# Reshaping a nanobody against a Sneathia ribosomal subunit interface protein

The target is a ribosomal subunit interface protein from Sneathia, or possibly one domain of it.

Target sequence: MNVIVSGQHLKLTDALREYAIMKCKKVLKYCNNITEVKVMLSVEKTKSEGAVHHASATIYVAGKTINVECKDKSLYSAIDAMLDIMVRQVTKYKEIKNKK

The binder is a nanobody of 119 residues, starting as: EVQLLESGGGLVQPGGSLRLSCAASGRTLSDFDTAWFRQAPGKERELVSEIIDGGSTKYADSVKGRFTISRDNSKNTLYLQMNSLKPEDTAVYYCNALYTVNGWITGYWGQGTLVTVSS

The site spans target helices, which present Lys26, Asp84, Ile85, Arg88, Lys92 and Glu95, and neighbouring strands, including the stretch from Asn67 to Cys70. Numbering runs sequentially along each chain, following no antibody scheme. Every structure and outcome here is a computed prediction, and none rests on measurement.

## 1. E50Y

What happens when tyrosine replaces a glutamate in the binder's CDR2? The candidate ranks far lower than the starting design, our current lead. Glu50 rests against the target's Arg88 and forms a salt bridge with it. With tyrosine, no reliable complex emerges, suggesting that a neutral ring cannot replace that charge pairing.

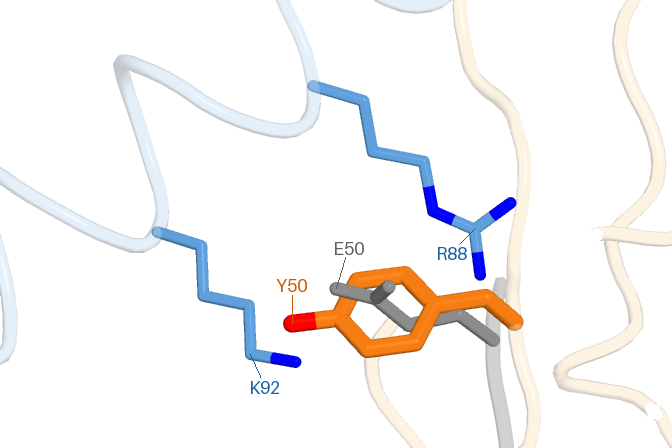
E50Y is shown with the old side chain gray, the new one orange, and target Arg88 and Lys92 blue. Throughout, dashed lines are the polar contacts of just the one model drawn; the text follows the consensus of the predictions, so the two can differ.

## 2. L98V+I105L

How does CDR3 take two hydrophobic swaps? The result is a far poorer predicted binder. Leu98 lies against target Ile85 and Arg88, and Ile105 against target Val68 and Gln89, but the mutant cannot be placed with confidence. Side-chain shape probably matters here, though neither mutation can be singled out.

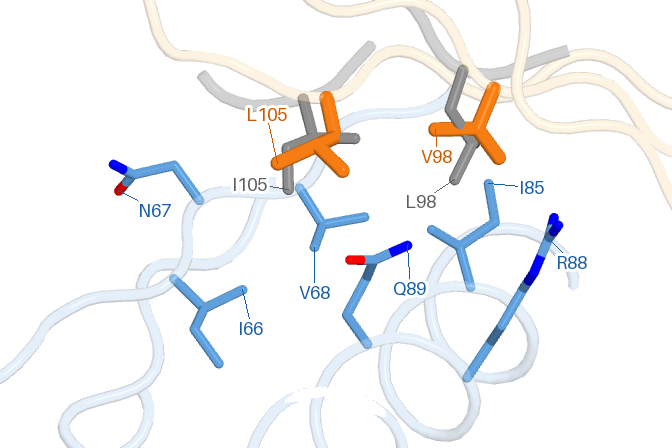
L98V+I105L appears with target residues including Val68, Ile85, Arg88 and Gln89.

## 3. N96E+G103N

What if CDR3 gains an acid and trades a glycine for asparagine? This candidate ranks lower. Position 96 exchanges its hydrogen bond to target Arg88 for a salt bridge, while position 103 keeps its backbone hydrogen bond to target Asn67. These contacts leave the decline unexplained.

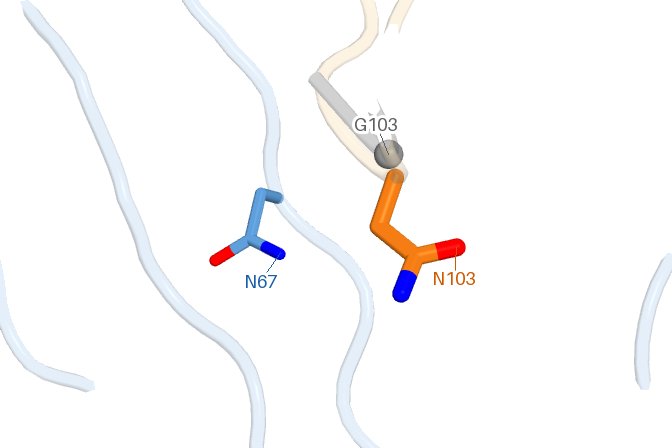
G103N is shown beside target Asn67.

## 4. G107T

Can threonine stand in for Gly107 of CDR3? The ranking falls far lower. Glycine makes a backbone-to-backbone hydrogen bond with target Glu69, whereas the mutant has no dependable bound arrangement. A branched side chain may crowd this strand pairing or strain the backbone.

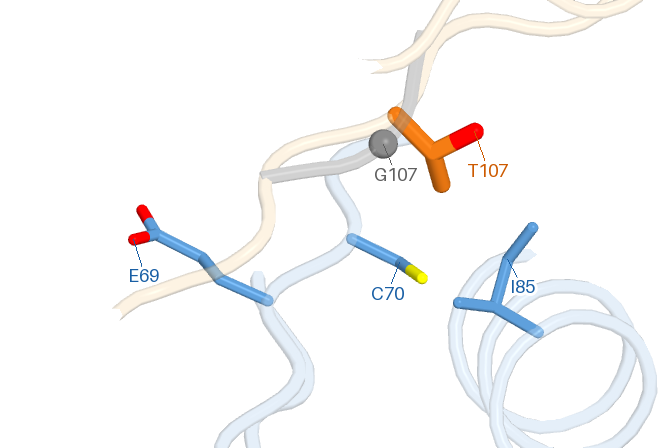
G107T appears with target Glu69, Cys70 and Ile85.

## 5. I52Q+W104F

What comes of glutamine in CDR2 and a smaller ring in CDR3? Together they give a poorer predicted binder. Trp104 covers target Ser56, Asn67, Val68 and Glu69; phenylalanine reaches only Asn67, and binder Gly103 loses its hydrogen bond. Position 52, previously without a stable partner, just grazes target Glu95. Reduced aromatic coverage is a plausible cause, although the mutations are not separated.

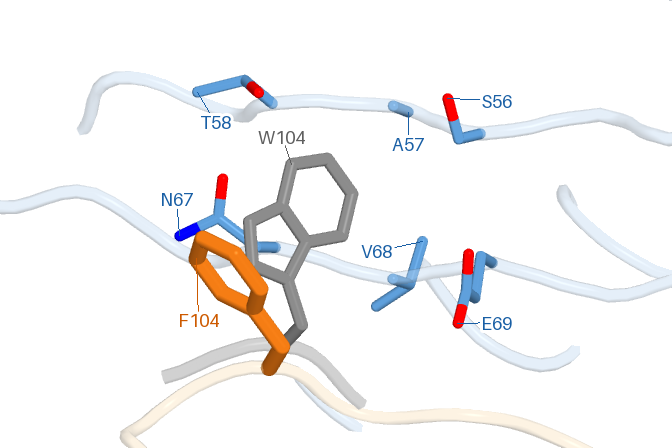
W104F is shown with target Ser56 to Thr58 and Asn67 to Glu69.

## 6. D33W

How does tryptophan fare in place of CDR1's Asp33? It ranks far lower. The aspartate forms a salt bridge with target Lys92, and the mutant yields no trustworthy complex. Lost charge and added bulk could both contribute.

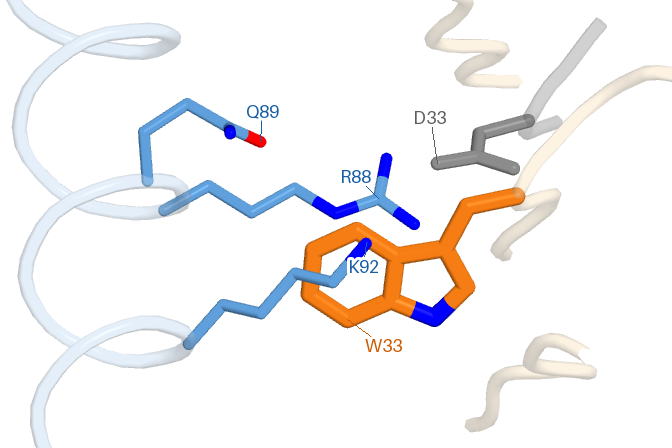
D33W appears with target Arg88, Gln89 and Lys92.

## 7. D33G

And glycine at the same position? This ranks lower than the current lead, though less drastically. The bridge to target Lys92 disappears, leaving a faint touch on Arg88. Since small and large replacements both lose ground, the charge itself seems useful, with bulk perhaps an extra penalty.

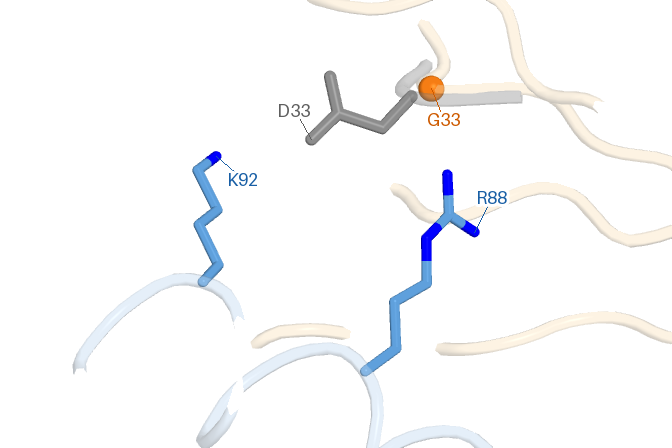
D33G is shown with target Arg88 and Lys92.

## 8. F32M

What does flexible methionine do in place of CDR1's Phe32? It makes a better predicted binder, which becomes the current lead. Neither residue holds a lasting contact with the target, so the interface offers no explanation. An effect on how the loop settles is possible.

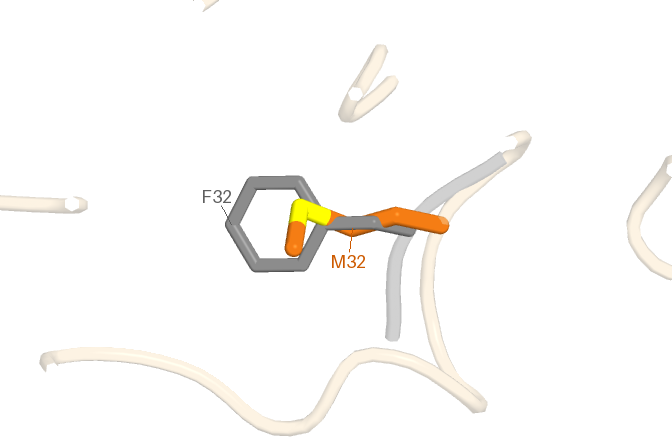
F32M is shown with no target residue near enough to draw.

## 9. I105V

Does shortening CDR3's Ile105 by one carbon matter? The candidate ranks higher, and the mutation joins F32M in the current lead. Valine preserves the backbone pairing with target Asn67 and Glu69 and the packing against Val68 and Gln89. Binder Glu50 stops packing against target Arg88 but keeps its salt bridge. Valine may fit more easily while retaining the strand-friendly beta branching that leucine lacks.

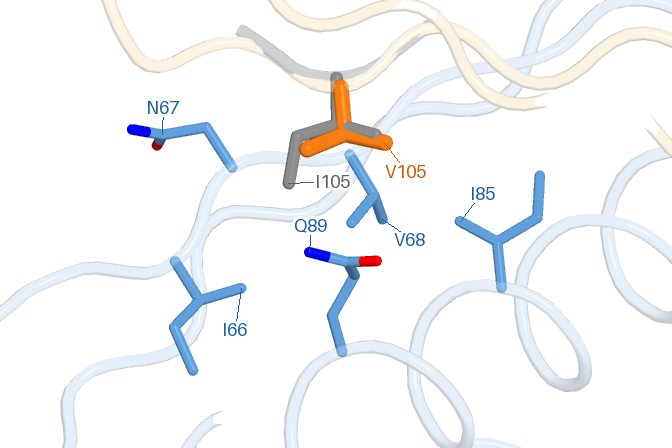
I105V appears with target Ile66, Asn67, Val68, Ile85 and Gln89.

## 10. D31T

What about exchanging another CDR1 aspartate for threonine? The ranking is about the same, and the mutation is not kept. Neither side chain engages the target steadily, so there is apparently no charge pairing to lose.

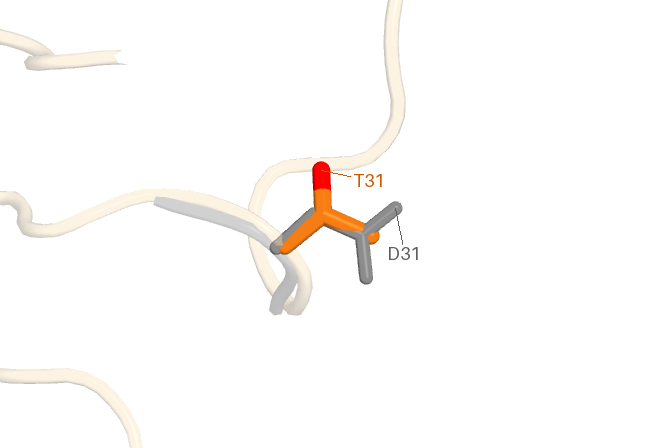
D31T is shown without target residues, none being close enough.

## 11. A35G+G103T

What follows from adding a glycine to CDR1 and replacing one in CDR3 with threonine? A far poorer predicted binder results. Position 35 only brushes target Arg88, before and after. Where Gly103 offers a backbone hydrogen bond to target Asn67, threonine pairs backbone to backbone and adds further hydrogen bonding. The contacts do not account for the drop; altered backbone preferences at either position might.

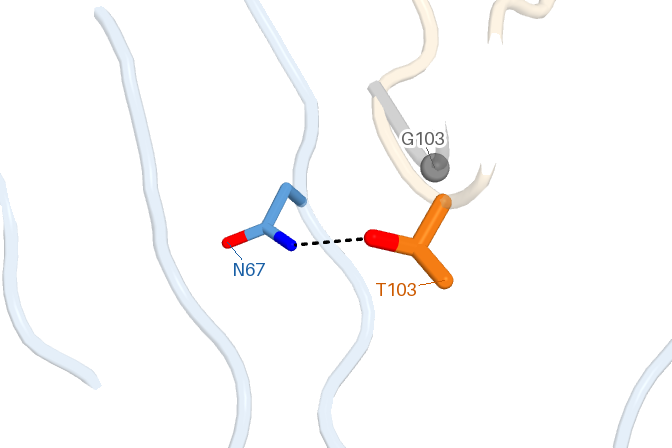
G103T appears beside target Asn67.

## 12. T34R

How is arginine received at CDR1's position 34? It ranks lower. Threonine and arginine alike make only glancing contact with target Arg88. Extra positive charge near a basic patch may be unwelcome, though no changed contact demonstrates this.

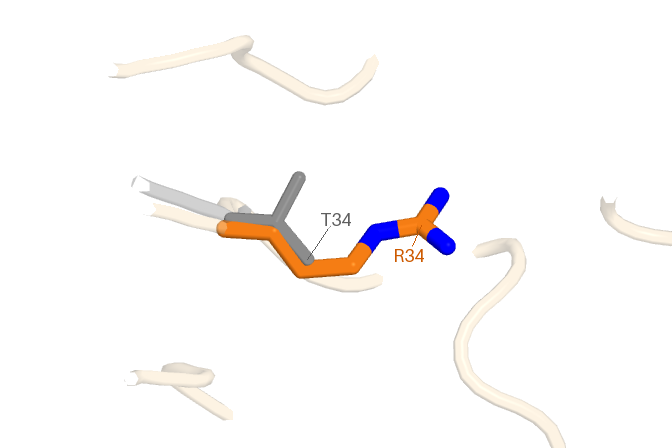
T34R is shown with no target residue in drawing range.

## 13. T34M+S56T

What about methionine there, with threonine at CDR2's position 56? The pair ranks higher, and both mutations enter the current lead. Position 34 goes from skimming target Arg88 to making a backbone hydrogen bond with it, while binder Gly103 loses its bond to target Asn67. Position 56 has no regular partner either way. The new bond may help, but the credit cannot be divided.

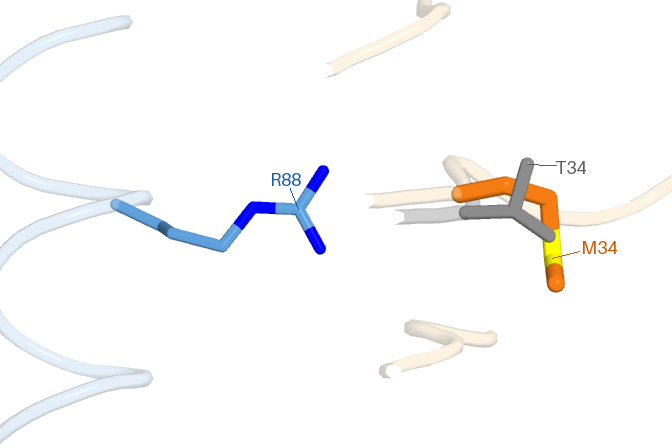
T34M appears with target Arg88.

## 14. T28S

Does removing a methyl group from CDR1's Thr28 register? The candidate ranks roughly level with the current lead, which stays. Neither residue keeps in touch with the target, consistent with a position outside the interface.

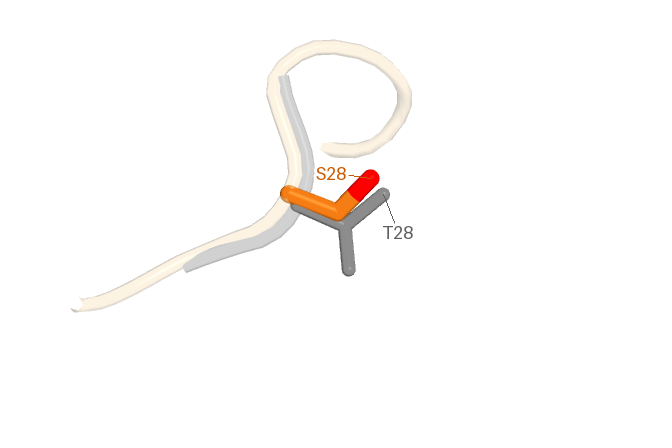
T28S is shown with no target residue close enough to include.

## 15. Y99D+V101A

What if CDR3 trades tyrosine for aspartate and valine for alanine? This is a much poorer predicted binder. Neither position contacts the target consistently, before or after, so any explanation is indirect. Perhaps the loop loses internal support for its binding shape.

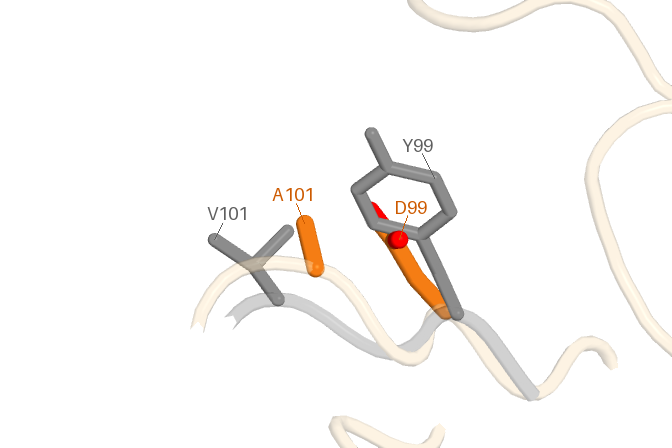
Y99D+V101A appears with no target residue near enough to draw.

## 16. D33R+E50Y

How do arginine in CDR1 and tyrosine in CDR2 behave together? They rank far lower. The original acids pair with target Lys92 and Arg88, and without them no convincing complex is found. Arg33 may repel that basic patch, but E50Y alone already causes a large fall in the starting design.

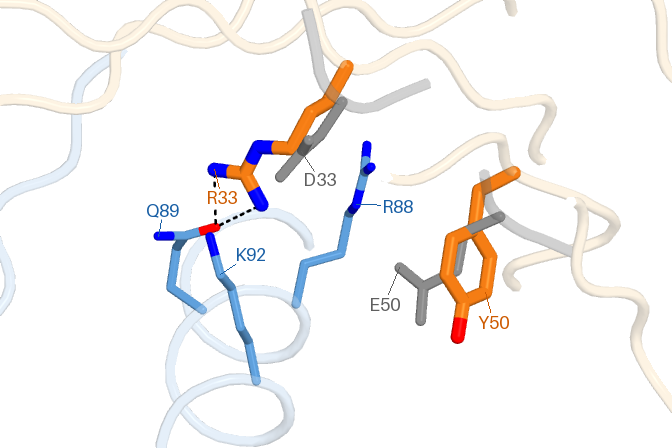
D33R+E50Y is shown with target Arg88, Gln89 and Lys92.

## 17. D31T

Does D31T act differently now that the current lead has changed? Again the ranking hardly moves, and Asp31 stays. This CDR1 position still lacks a stable target partner. Binder Gly103 regains its backbone hydrogen bond to target Asn67, without evident benefit.

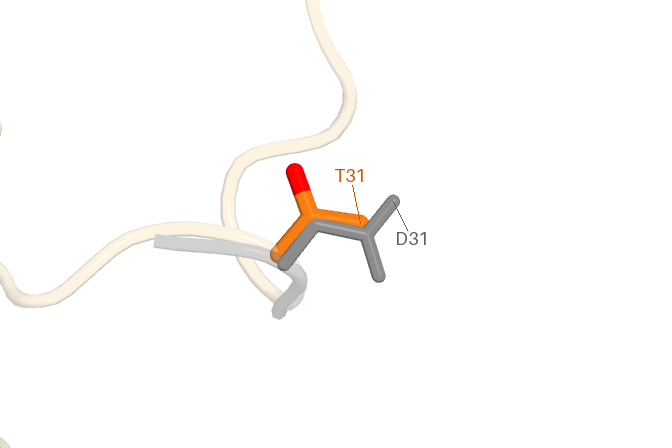
D31T appears with no target residue within drawing distance.

## 18. V101A

What does V101A do by itself? It gives a comparable predicted binder and is not carried forward. Neither residue at this CDR3 position holds onto the target, though binder Gly103 again recovers its bond to target Asn67. This points to Y99D as the likelier problem in candidate 15.

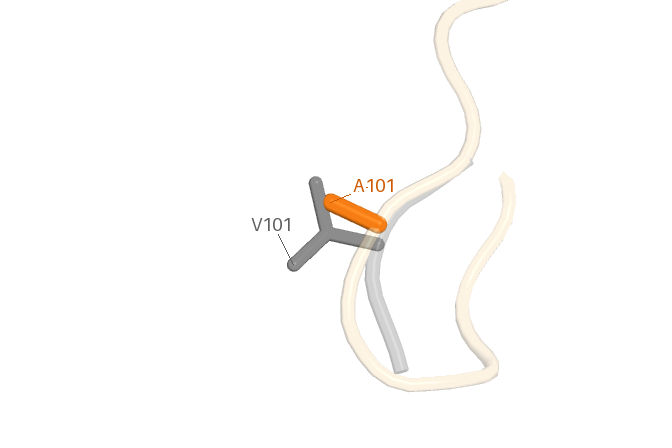
V101A is shown without target residues, as none lies close enough.

## 19. E50L+D53N

What happens when two CDR2 acids turn neutral? The candidate ranks far lower. In the current lead, Glu50 forms a salt bridge with target Arg88, and Asp53 with target Lys92. The mutant cannot be positioned reliably, which fits a need for negative charge here, though Asp53's own share is unknown.

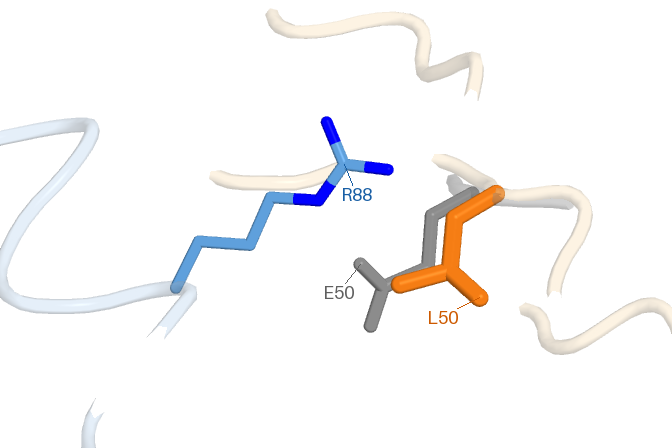
E50L appears beside target Arg88.

## The resulting design and what the target wants

The best design is candidate 13, carrying F32M+T34M+S56T+I105V. It ranks far higher than the start, and its interface is predicted with confidence.

Final sequence: EVQLLESGGGLVQPGGSLRLSCAASGRTLSDMDMAWFRQAPGKERELVSEIIDGGTTKYADSVKGRFTISRDNSKNTLYLQMNSLKPEDTAVYYCNALYTVNGWVTGYWGQGTLVTVSS

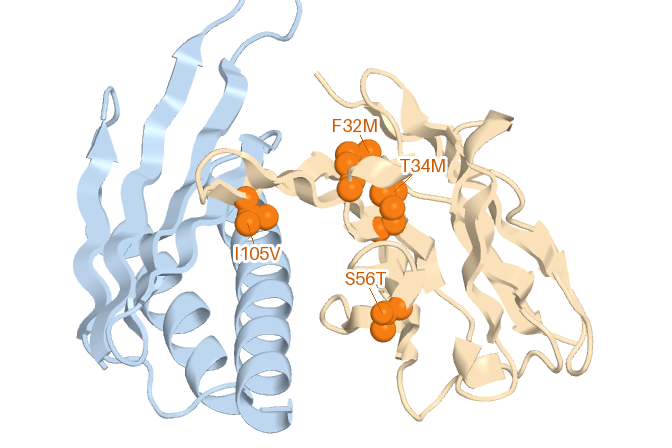
The whole final complex shows the target in pale blue and the binder in pale orange, with side chains that differ from the start as orange spheres.

Against the target's helices, the predictions favor complementary charge: binder Asp33 and Asp53 facing Lys92, and binder Glu50 facing Arg88. That arginine also takes hydrogen bonds from binder Asn96 and the Met34 backbone. The binder's Glu44, Arg45 and Lys58 pair with target Lys26, Asp84 and Glu95 respectively, although no candidate tests them. Binder Phe37, Leu98 and Trp109 supply hydrophobic packing.

Along the target's strand, the predictions favor a CDR3 that pairs through its backbone, with compact valine at 105 and glycine at 107. Alongside, binder Thr106 hydrogen-bonds to target Glu69, and a broad tryptophan ring appears to suit position 104. In CDR1, methionine is favored at 32, and also at 34 when accompanied by Thr56.

The predictions argue against removing the binder's acids at 33 and 50, placing threonine at 107 or arginine at 34, and probably against aspartate at 99. Replacing Gly103 is suspect, though tested only in pairs. An added polar contact does not ensure a better predicted binder, and residues that make no steady contact can still matter.